# Fitting a nanobody to the strand surface of an SRPBCC family protein

The site on this alphaproteobacterial SRPBCC family protein poses a problem of mixed chemistry. It is built mostly from β-strands, with nonpolar side chains lying among aspartates and lysines. A binder has to cover the greasy patches without leaving the neighboring charges buried and unpaired.

Target sequence: MIDAVGHVEAAVSADMAWTLLGGFDNLPLWLPKIRKSILEDGGRLRRLALADGVTIIERLLSFDEQKRFYTYAYVSGPDPVEDYVGKVAVETSGPDSCIITWGSFFLPVGLSDLEATERYQGAYTSALRYVKTLLETNARKVPSQDFS

Starting nanobody: QVQLVESGGGSVQAGGSLRLSCAASGSTLETVRMGWFRQAPGKEREGVAALAVAGGSTYYADSVKGRFTVSLDNAKNTVYLQMNSLKPEDTALYYCAAKALNFRPDRPSGSYDYWGQGTQVTVSA

Structure prediction before any mutation:
Amino acid sequence: MIDAVGHVEAAVSADMAWTLLGGFDNLPLWLPKIRKSILEDGGRLRRLALADGVTIIERLLSFDEQKRFYTYAYVSGPDPVEDYVGKVAVETSGPDSCIITWGSFFLPVGLSDLEATERYQGAYTSALRYVKTLLETNARKVPSQDFS
Amino acid sequence: QVQLVESGGGSVQAGGSLRLSCAASGSTLETVRMGWFRQAPGKEREGVAALAVAGGSTYYADSVKGRFTVSLDNAKNTVYLQMNSLKPEDTALYYCAAKALNFRPDRPSGSYDYWGQGTQVTVSA
């Protein structure tokens, strides 16, 4: 079994980052390849639709609002993994900065440990670079107010 | 921070049975794998059994396969090792270990993060 992990530092508060990342149903907001997410089984499952018609089902395992992390299992989909557990976490690094981490632990199926590590670490890192851009761009925007 | 406390060790004659328990407490929400290890005097520590928390898959060392069973009680955060048909060569200090998804950069990929103090199992001929 292997670990794969990506992380990024973002110039926004941990609370701001967690507002985007901390919802189990929020993937379409920050991961463009996920077109749609539907919660099932009382919110314990997310059914994900990708743009290419692929469906992924994942189960929420743990959620900690105070520590700003959740873990999930891969239930069904095309990924070559067994016993997969993923984690999304946000950790403060200052009043206006945070470290965002996305990673997993799993048994690769049909891939070497090196191939699986590079593939999933690369995917997490790429996604988190986009998240950083999204958060930092939105943080620079002045809140819209009605002057009428 | 996960704390692991083993119990259930002791002395038995060959052919006997023991059930080890490992109670987990603290920040257990991130735990993804639980394992049992053993170390006999003068030997390296070896993996005995492991359980993947999410999928329930189990792994056993060849030397114990068919004789030992690992299981998890999620409600009690307790992992068990049922040891049947014990042999003198099973004599060792048995440790419980847990892996959490904390992504520590100073650790090898897939390594266990938390360890108990161990419980002694002695099997006499």
């Amino acid at each position: 079994m292997i670990d794969a992990v990506g992380h990024v530092e973002a110039a926004v508060s941990a609370d701001m980052a967690w507002t985007l990342l901390g919802g189990f149903d929020n993937l379409p907001l920050w991961l463009p390849k996920i077109r749609k997410s539907i919660l099932e089984d009382g919110g314990r499952l997310r059914r994900l639709a990708l743009a290419d018609g692929v469906t992924i089902i994942e189960r929420l395992l743990s959620f900690d609002e105070q520590k700003r992390f959740y873990t999930y299992a891969y239930v069904s989909g095309p990924d070559p993994v067994e016993d997969y557990v993923g984690k999304v976490a946000v950790e403060t690094s200052g009043p206006d900065s945070c470290i965002i981490t996305w990673g997993s632990f799993f048994l690769p199926v049909g891939l070497s440990d090196l191939e699986a590590t590079e593939r999933y670490q690369g995917a997490y890192t790429s996604a988190l670079r986009y998240v950083k851009t999204l958060l930092e761009t939105n943080a620079r925007k002045v809140p819209s107010q009605d002057f009428s | 921070q996960v704390q692991l406390v083993e119990s259930g060790g002791g002395s038995v004659q060959a052919g006997g049975s023991l059930r080890l328990s490992c109670a987990a407490s603290g920040s257990t929400l991130e735990t993804v794998r639980m394992g049992w290890f053993r170390q006999a005097p003068g030997k390296e520590r070896e993996g005995v059994a492991a359980l993947a928390v999410a999928g329930g898959s189990t792994y056993y060392a060849d030397s114990v396969k068919g004789r030992f069973t690992v299981s998890l009680d999620n409600a009690k955060n307790t992992v068990y090792l049922q040891m049947n048909s014990l042999k003198p060569e099973d004599t060792a200090l048995y440790y419980c270990a847990a892996k959490a998804l904390n992504f520590r950069p100073d650790r090898p990929s897939g390594s266990y993060d938390y360890w108990g103090q161990g419980t002694q199992v002695t099997v006499s001929a």

All structures and outcomes here come from computation, and none has been measured. Residues are numbered sequentially along each chain, with no antibody numbering scheme. Each step edits the template, meaning the best design so far, and is judged against it.

At the start, the binder's CDR3 lays Leu101 and Phe103 on the strands around target Lys87, while its Lys99 pairs with target Asp3. CDR1 also pairs with Lys87, through Glu30, and CDR2 meets target Asp83.

## Leu29Tyr and Asn102Ser

With Leu29Tyr and Asn102Ser, predicted affinity falls sharply. In the template, CDR1's Leu29 rests on target Ser62, and CDR3's Asn102 only grazes target Lys87. The edited binder has no reliable placement. The tyrosine may be too bulky, but the two effects cannot be separated.

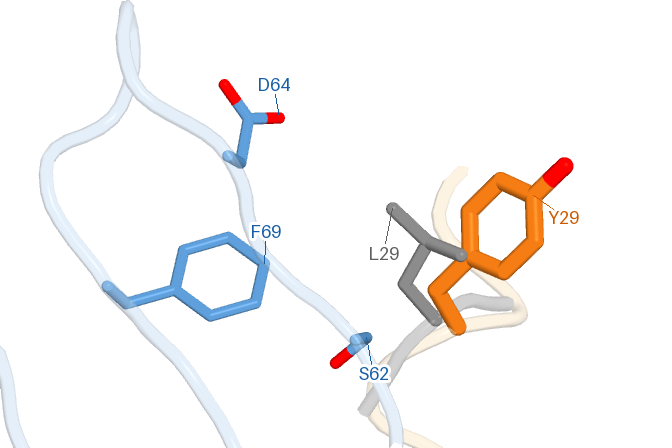
Leu29Tyr near target Ser62, Asp64 and Phe69, with the old side chain in gray, the new one in orange and target residues in blue. Dashes in these pictures mark polar contacts in a single prediction; the discussion ignores those that don't recur across predictions.

## Arg33Ala and Pro105Arg

Arg33Ala with Pro105Arg leaves predicted affinity about level, so the template stays. Shortening Arg33 in CDR1 gives up packing on target Met1 and most of its contact with target Phe105. In CDR3, arginine reaches target His7 and hydrogen-bonds to it, where proline had no lasting contact. A loss and a gain may cancel, or both may be minor.

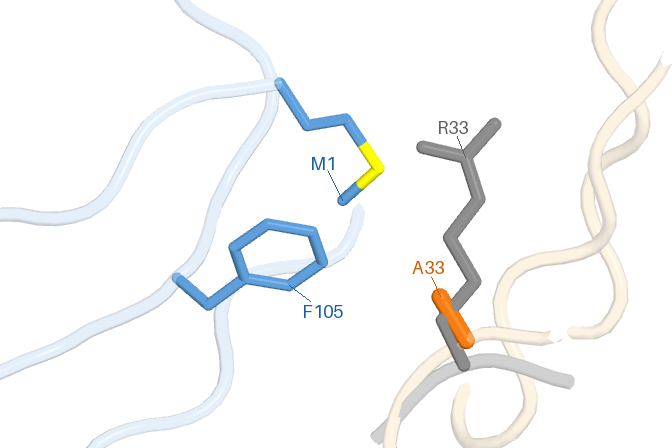
Arg33Ala beside target Met1 and Phe105.

## Leu29His and Leu101Phe

Combining Leu29His and Leu101Phe is predicted to destabilize the complex severely, and no dependable pose emerges. The binder's Leu101 had packed on target Val85, Lys87 and Phe105, with a backbone hydrogen bond to Lys87. A rigid ring may fit there poorly, though the histidine replacing leucine against target Ser62 could also be responsible.

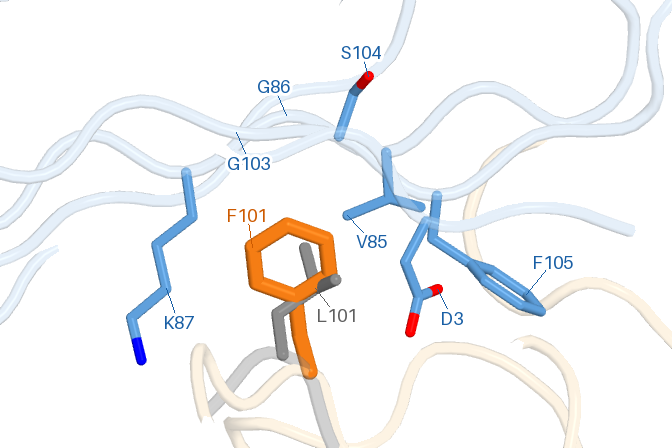
Leu101Phe among target Val85, Lys87 and Phe105.

## Ser57Tyr and Lys99Tyr

The design carrying Ser57Tyr and Lys99Tyr comes out far behind in the prediction. Both original residues serve target aspartates: Ser57 hydrogen-bonds to Asp83, and Lys99 forms a salt bridge with Asp3 while lying against Phe105. Tyrosine offers neither serine's small size nor lysine's charge, which may explain why the binder cannot be placed with confidence.

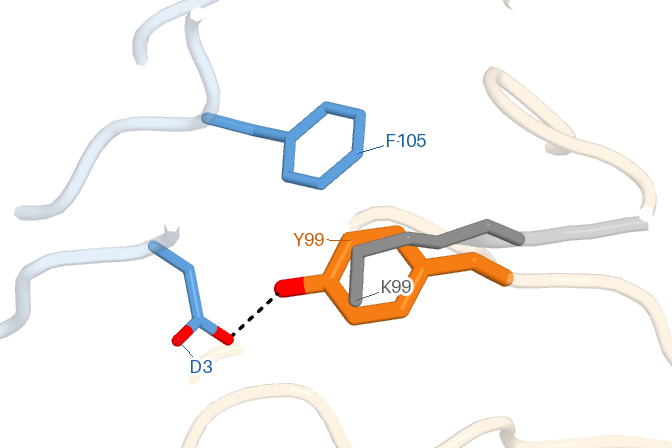
Lys99Tyr near target Asp3 and Phe105.

## Ser27Arg and Phe103Leu

Ser27Arg and Phe103Leu together are predicted to weaken binding. Arginine in CDR1 loses serine's hydrogen bond to target Lys67, perhaps through charge repulsion. Leucine keeps phenylalanine's packing on target Val5, Lys87, Thr101 and Gly103, but cedes Ser104 to the binder's Leu101. Contacts with target Met1 and Asp3 also lapse elsewhere. Because target Gly103 has no side chain, a flat ring may cover it better.

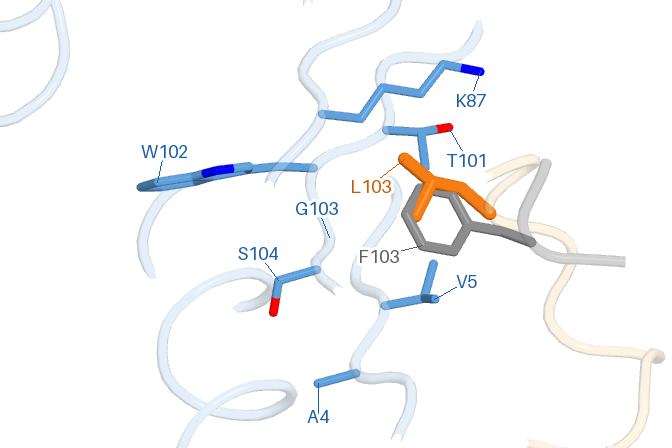
Phe103Leu over target Val5, Lys87, Gly103 and Ser104.

## Lys99Phe and Phe103Val

Predicted affinity falls steeply with Lys99Phe and Phe103Val. One edit removes the charge that paired with target Asp3, and the other shrinks the ring that spanned target Val5 to Lys87. Either could account for the lack of a settled pose.

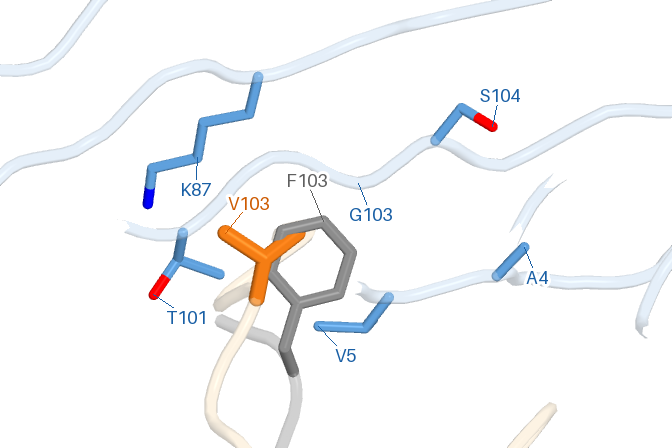
Phe103Val near target Val5, Lys87, Thr101 and Gly103.

## Leu101Glu

On its own, Leu101Glu is predicted to weaken binding drastically, leaving no credible pose. Target Lys87 might seem to invite an acid, but it already pairs with the binder's Glu30. The leucine also covers target Val85 and Phe105, so the likely cost is a carboxylate stripped of water in nonpolar surroundings.

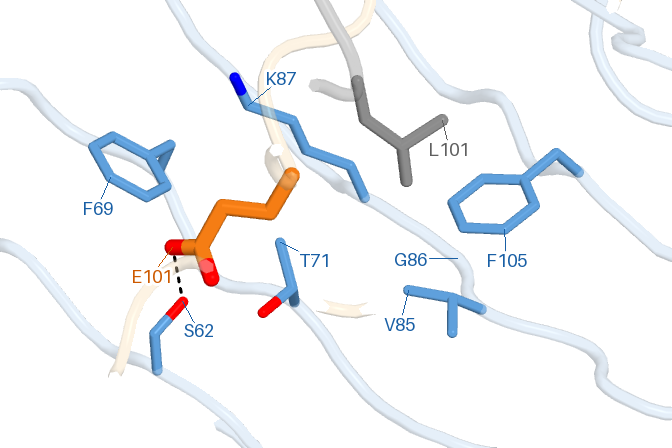
Leu101Glu among target Val85, Lys87 and Phe105.

## Gly55Lys and Pro105Arg

With Gly55Lys and Pro105Arg, predicted affinity rises markedly, and this design becomes the template. Lysine in CDR2 only brushes target Asp83, as glycine did, while arginine adds a hydrogen bond to target His7. Elsewhere, the binder's Ala54 settles on target Leu61, its Phe103 reaches Asp3, and its Leu101 trades target Phe105 for Thr71.

The binder may be seated better overall. Pro105Arg brought no net gain alongside Arg33Ala, however, and neither edit here is isolated.

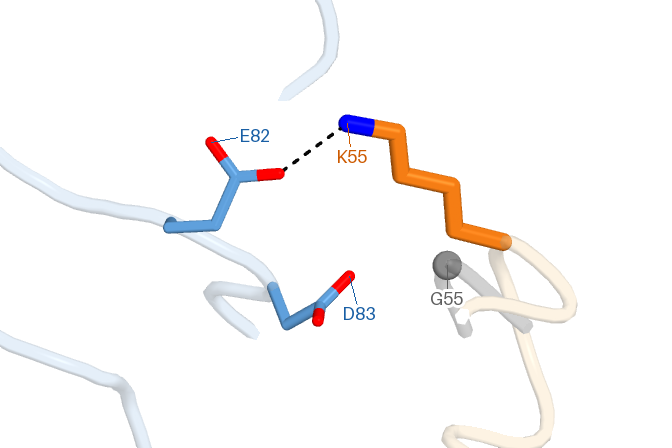
Gly55Lys near target Glu82 and Asp83.

## Tyr59Lys and Leu101Glu

Tyr59Lys with Leu101Glu comes out far behind in the prediction, without a trustworthy pose. In this template, the binder's Tyr59 hydrogen-bonds to target Asp83, and its Leu101 packs on target Thr71, Val85, Gly86 and Lys87. The glutamate alone disrupted the earlier template, so this step says little about lysine at binder position 59.

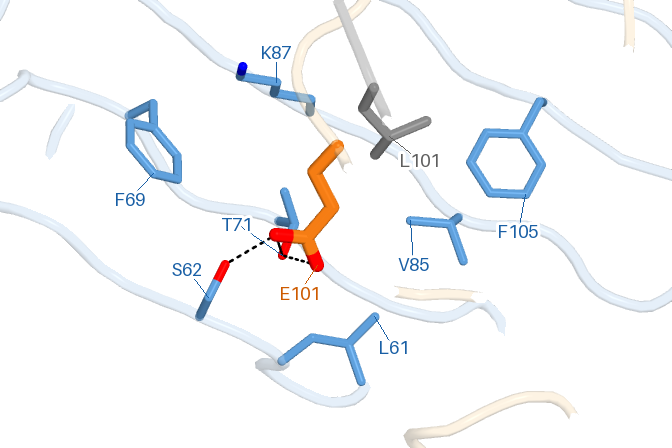
Leu101Glu near target Thr71, Val85 and Lys87.

## Ala54Tyr

Ala54Tyr makes no appreciable difference to predicted affinity and is not kept. The ring retains alanine's contact with target Leu61 and extends to target Arg59 and Ala73. There is evidently room beside this part of CDR2, but covering more surface brings no computed benefit.

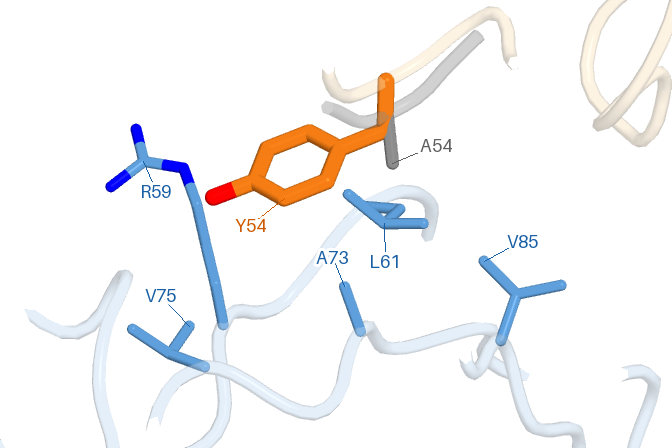
Ala54Tyr beside target Arg59, Leu61 and Ala73.

## Phe103Tyr and Arg105Lys

Though conservative, Phe103Tyr and Arg105Lys are predicted to destabilize the complex greatly. Tyrosine hydrogen-bonds to the backbone of target Lys87 and Gly103 and touches Thr101, but leaves Asp3 and Ser104. Lysine loses arginine's bond to target His7. CDR1 gains contacts, while the binder's Leu101 slips off target Thr71. Accommodating the hydroxyl may displace CDR3, although the lysine's share is unknown.

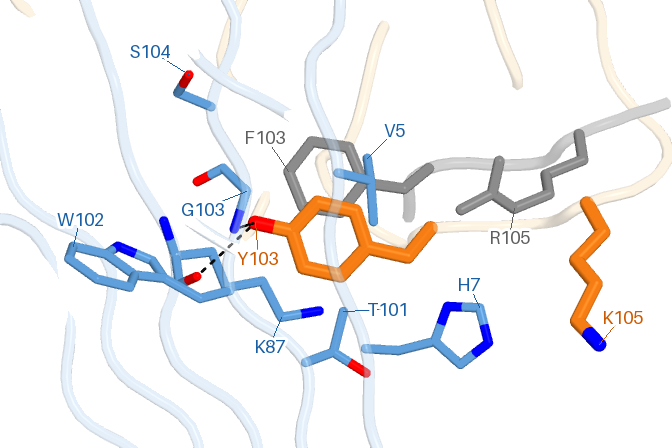
Phe103Tyr and Arg105Lys near target Val5, His7, Lys87 and Gly103.

## Arg105Tyr

Predicted affinity falls with Arg105Tyr. Tyrosine still hydrogen-bonds to target His7 and adds packing on target Val5, but the binder's Phe103 loses touch with target Asp3. The new ring may nudge Phe103, which also uses Val5. A bond to His7 is not enough to preserve the template's standing.

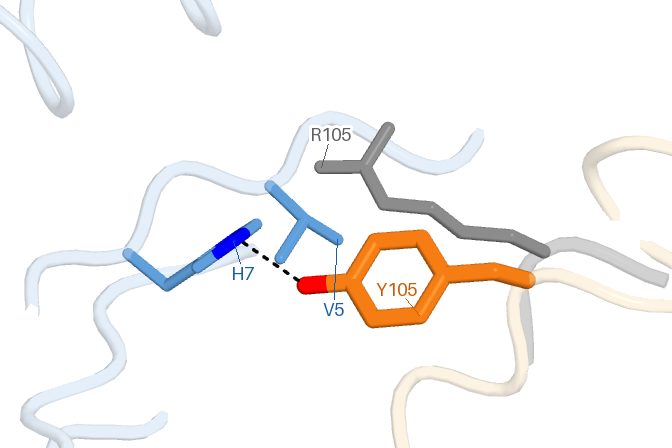
Arg105Tyr beside target Val5 and His7.

## Tyr59Asp and Gly110Arg

Tyr59Asp and Gly110Arg are predicted to weaken binding substantially. Aspartate loses tyrosine's hydrogen bond to target Asp83 and may be repelled by it. In CDR3, Gly110 had bonded to target Asp3 through its backbone, whereas arginine hardly reaches that residue despite the opposite charge. The binder's Ser109 switches from Asp3's backbone to its side chain, and its Leu101 moves from target Thr71 to Phase105's patch, suggesting that the loop shifts.

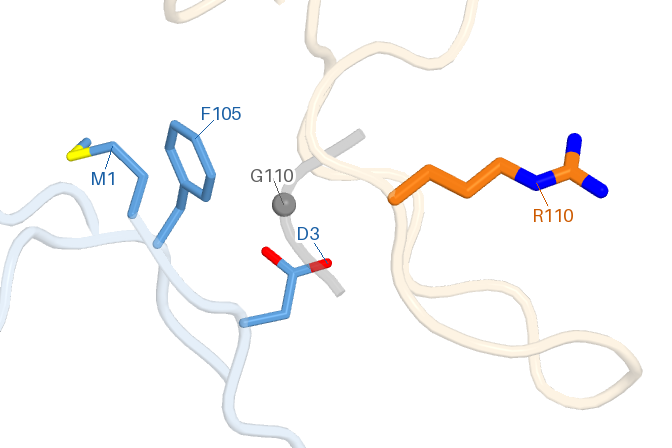
Gly110Arg near target Met1, Asp3 and Phe105.

## Ala52Met

Ala52Met is predicted to stabilize the complex and is carried forward. Alanine in CDR2 touched only target Asp83, while methionine keeps that contact and also reaches target Met1 and Phe105. Its flexible, nonpolar side chain probably fills space that alanine left open. As a lone edit, it earns the credit.

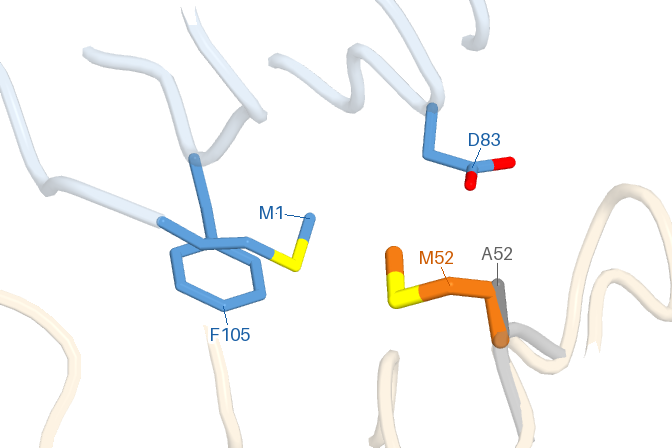
Ala52Met among target Met1, Asp83 and Phe105.

## Lys55Gln and Arg105Ser

The design with Lys55Gln and Arg105Ser comes out ahead in the prediction and becomes the template. Where lysine skimmed target Asp83, glutamine packs against it and hydrogen-bonds to the backbone of target Tyr84. The binder's Met52 gains target Val85, while its Val32 loses target Phe105.

Serine gives up the bond to target His7, which therefore appears dispensable. The glutamine's closer fit is a plausible source of the gain, but it is not tested alone.

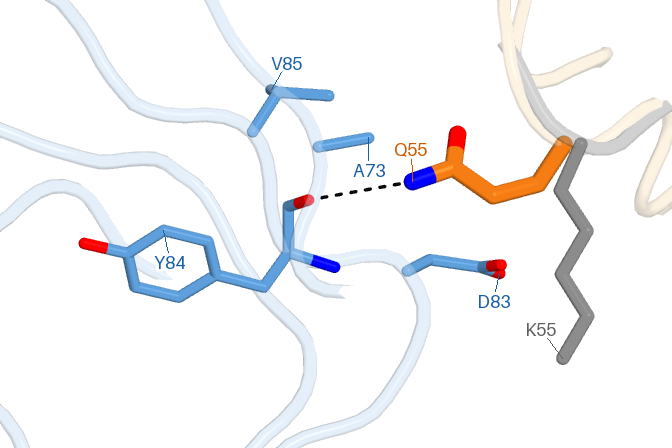
Lys55Gln beside target Asp83, Tyr84 and Val85.

## Met52His and Leu101Trp

Under Met52His and Leu101Trp, predicted affinity falls a long way, and the binder finds no convincing position. Histidine puts a polar ring where methionine met target Met1, Val85 and Phe105. Tryptophan demands much more room than leucine against target Thr71, Val85 and Lys87. Either mismatch could be decisive.

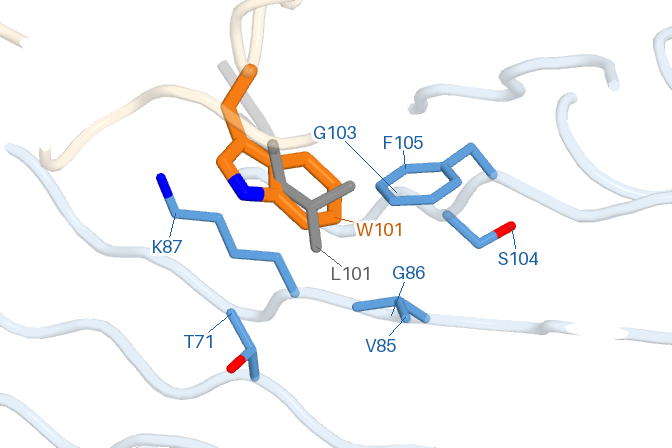
Leu101Trp near target Thr71, Val85, Lys87 and Phe105.

## Ala54Leu and Ser111Lys

Ala54Leu with Ser111Lys is predicted to destabilize the complex considerably. Leucine packs on target Leu61 just as alanine did, and lysine loses serine's faint contact with target Asp3. The binder's Met52 leaves target Val85, and its Val32 regains target Phe105. These modest changes do not explain so large a drop, and bulk alone seems an unlikely cause, since tyrosine was tolerated at binder position 54.

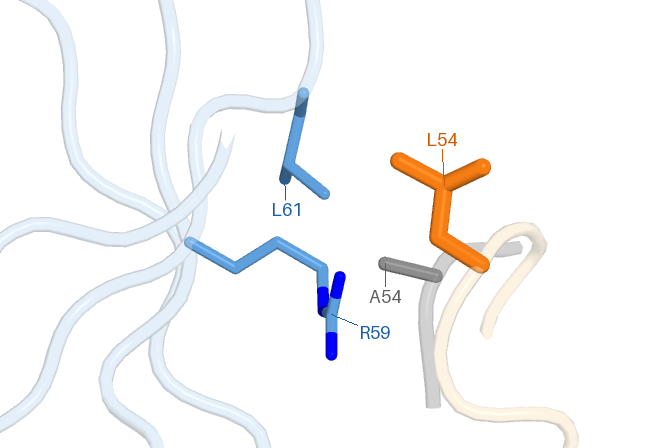
Ala54Leu beside target Arg59 and Leu61.

## The resulting design

The best design overall is the template produced by Lys55Gln and Arg105Ser. Relative to the start it carries Ala52Met, Gly55Gln and Pro105Ser. Its predicted affinity is much higher, and its interface is modelled with confidence.

Final nanobody: QVQLVESGGGSVQAGGSLRLSCAASGSTLETVRMGWFRQAPGKEREGVAALMVAQGSTYYADSVKGRFTVSLDNAKNTVYLQMNSLKPEDTALYYCAAKALNFRSDRPSGSYDYWGQGTQVTVSA

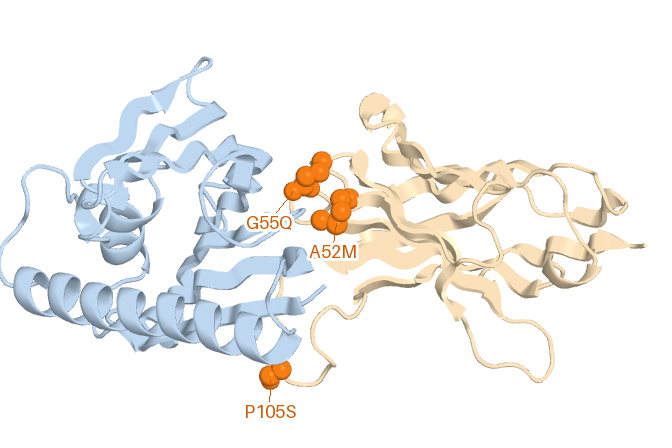
The whole final complex, with the target in pale blue, the binder in pale orange and the side chains that differ from the start as orange spheres.

## What this target wants

The predictions favor a nonpolar CDR3 core, with leucine at binder position 101 against target Val85 and Lys87, and phenylalanine at 103 over target Val5 and Gly103. Around it, they favor keeping the polar partners: binder Glu30 for target Lys87, binder Lys99, Ser109 and Gly110 for Asp3, and binder Ser57 and Tyr59 for Asp83. Leu29 is worth retaining against target Ser62. Much of this evidence comes from paired edits, and Glu30 and Ser109 are never varied.

The clearest modelled gain from a single edit is a flexible hydrophobe at binder position 52, reaching target Met1 and Phe105. Glutamine at 55, bonding to the target backbone, with serine at 105 is the preferred pairing. Alanine suffices at 54.

The predictions argue most directly against an acid at binder position 101 and tyrosine at 105. They also discourage, less conclusively, rings at 29, 99 or 101, any replacement tried for Phe103, and arginine at 110. Extra contacts or a nearby opposite charge do not by themselves raise predicted affinity, so additions should leave the CDR3 core in place.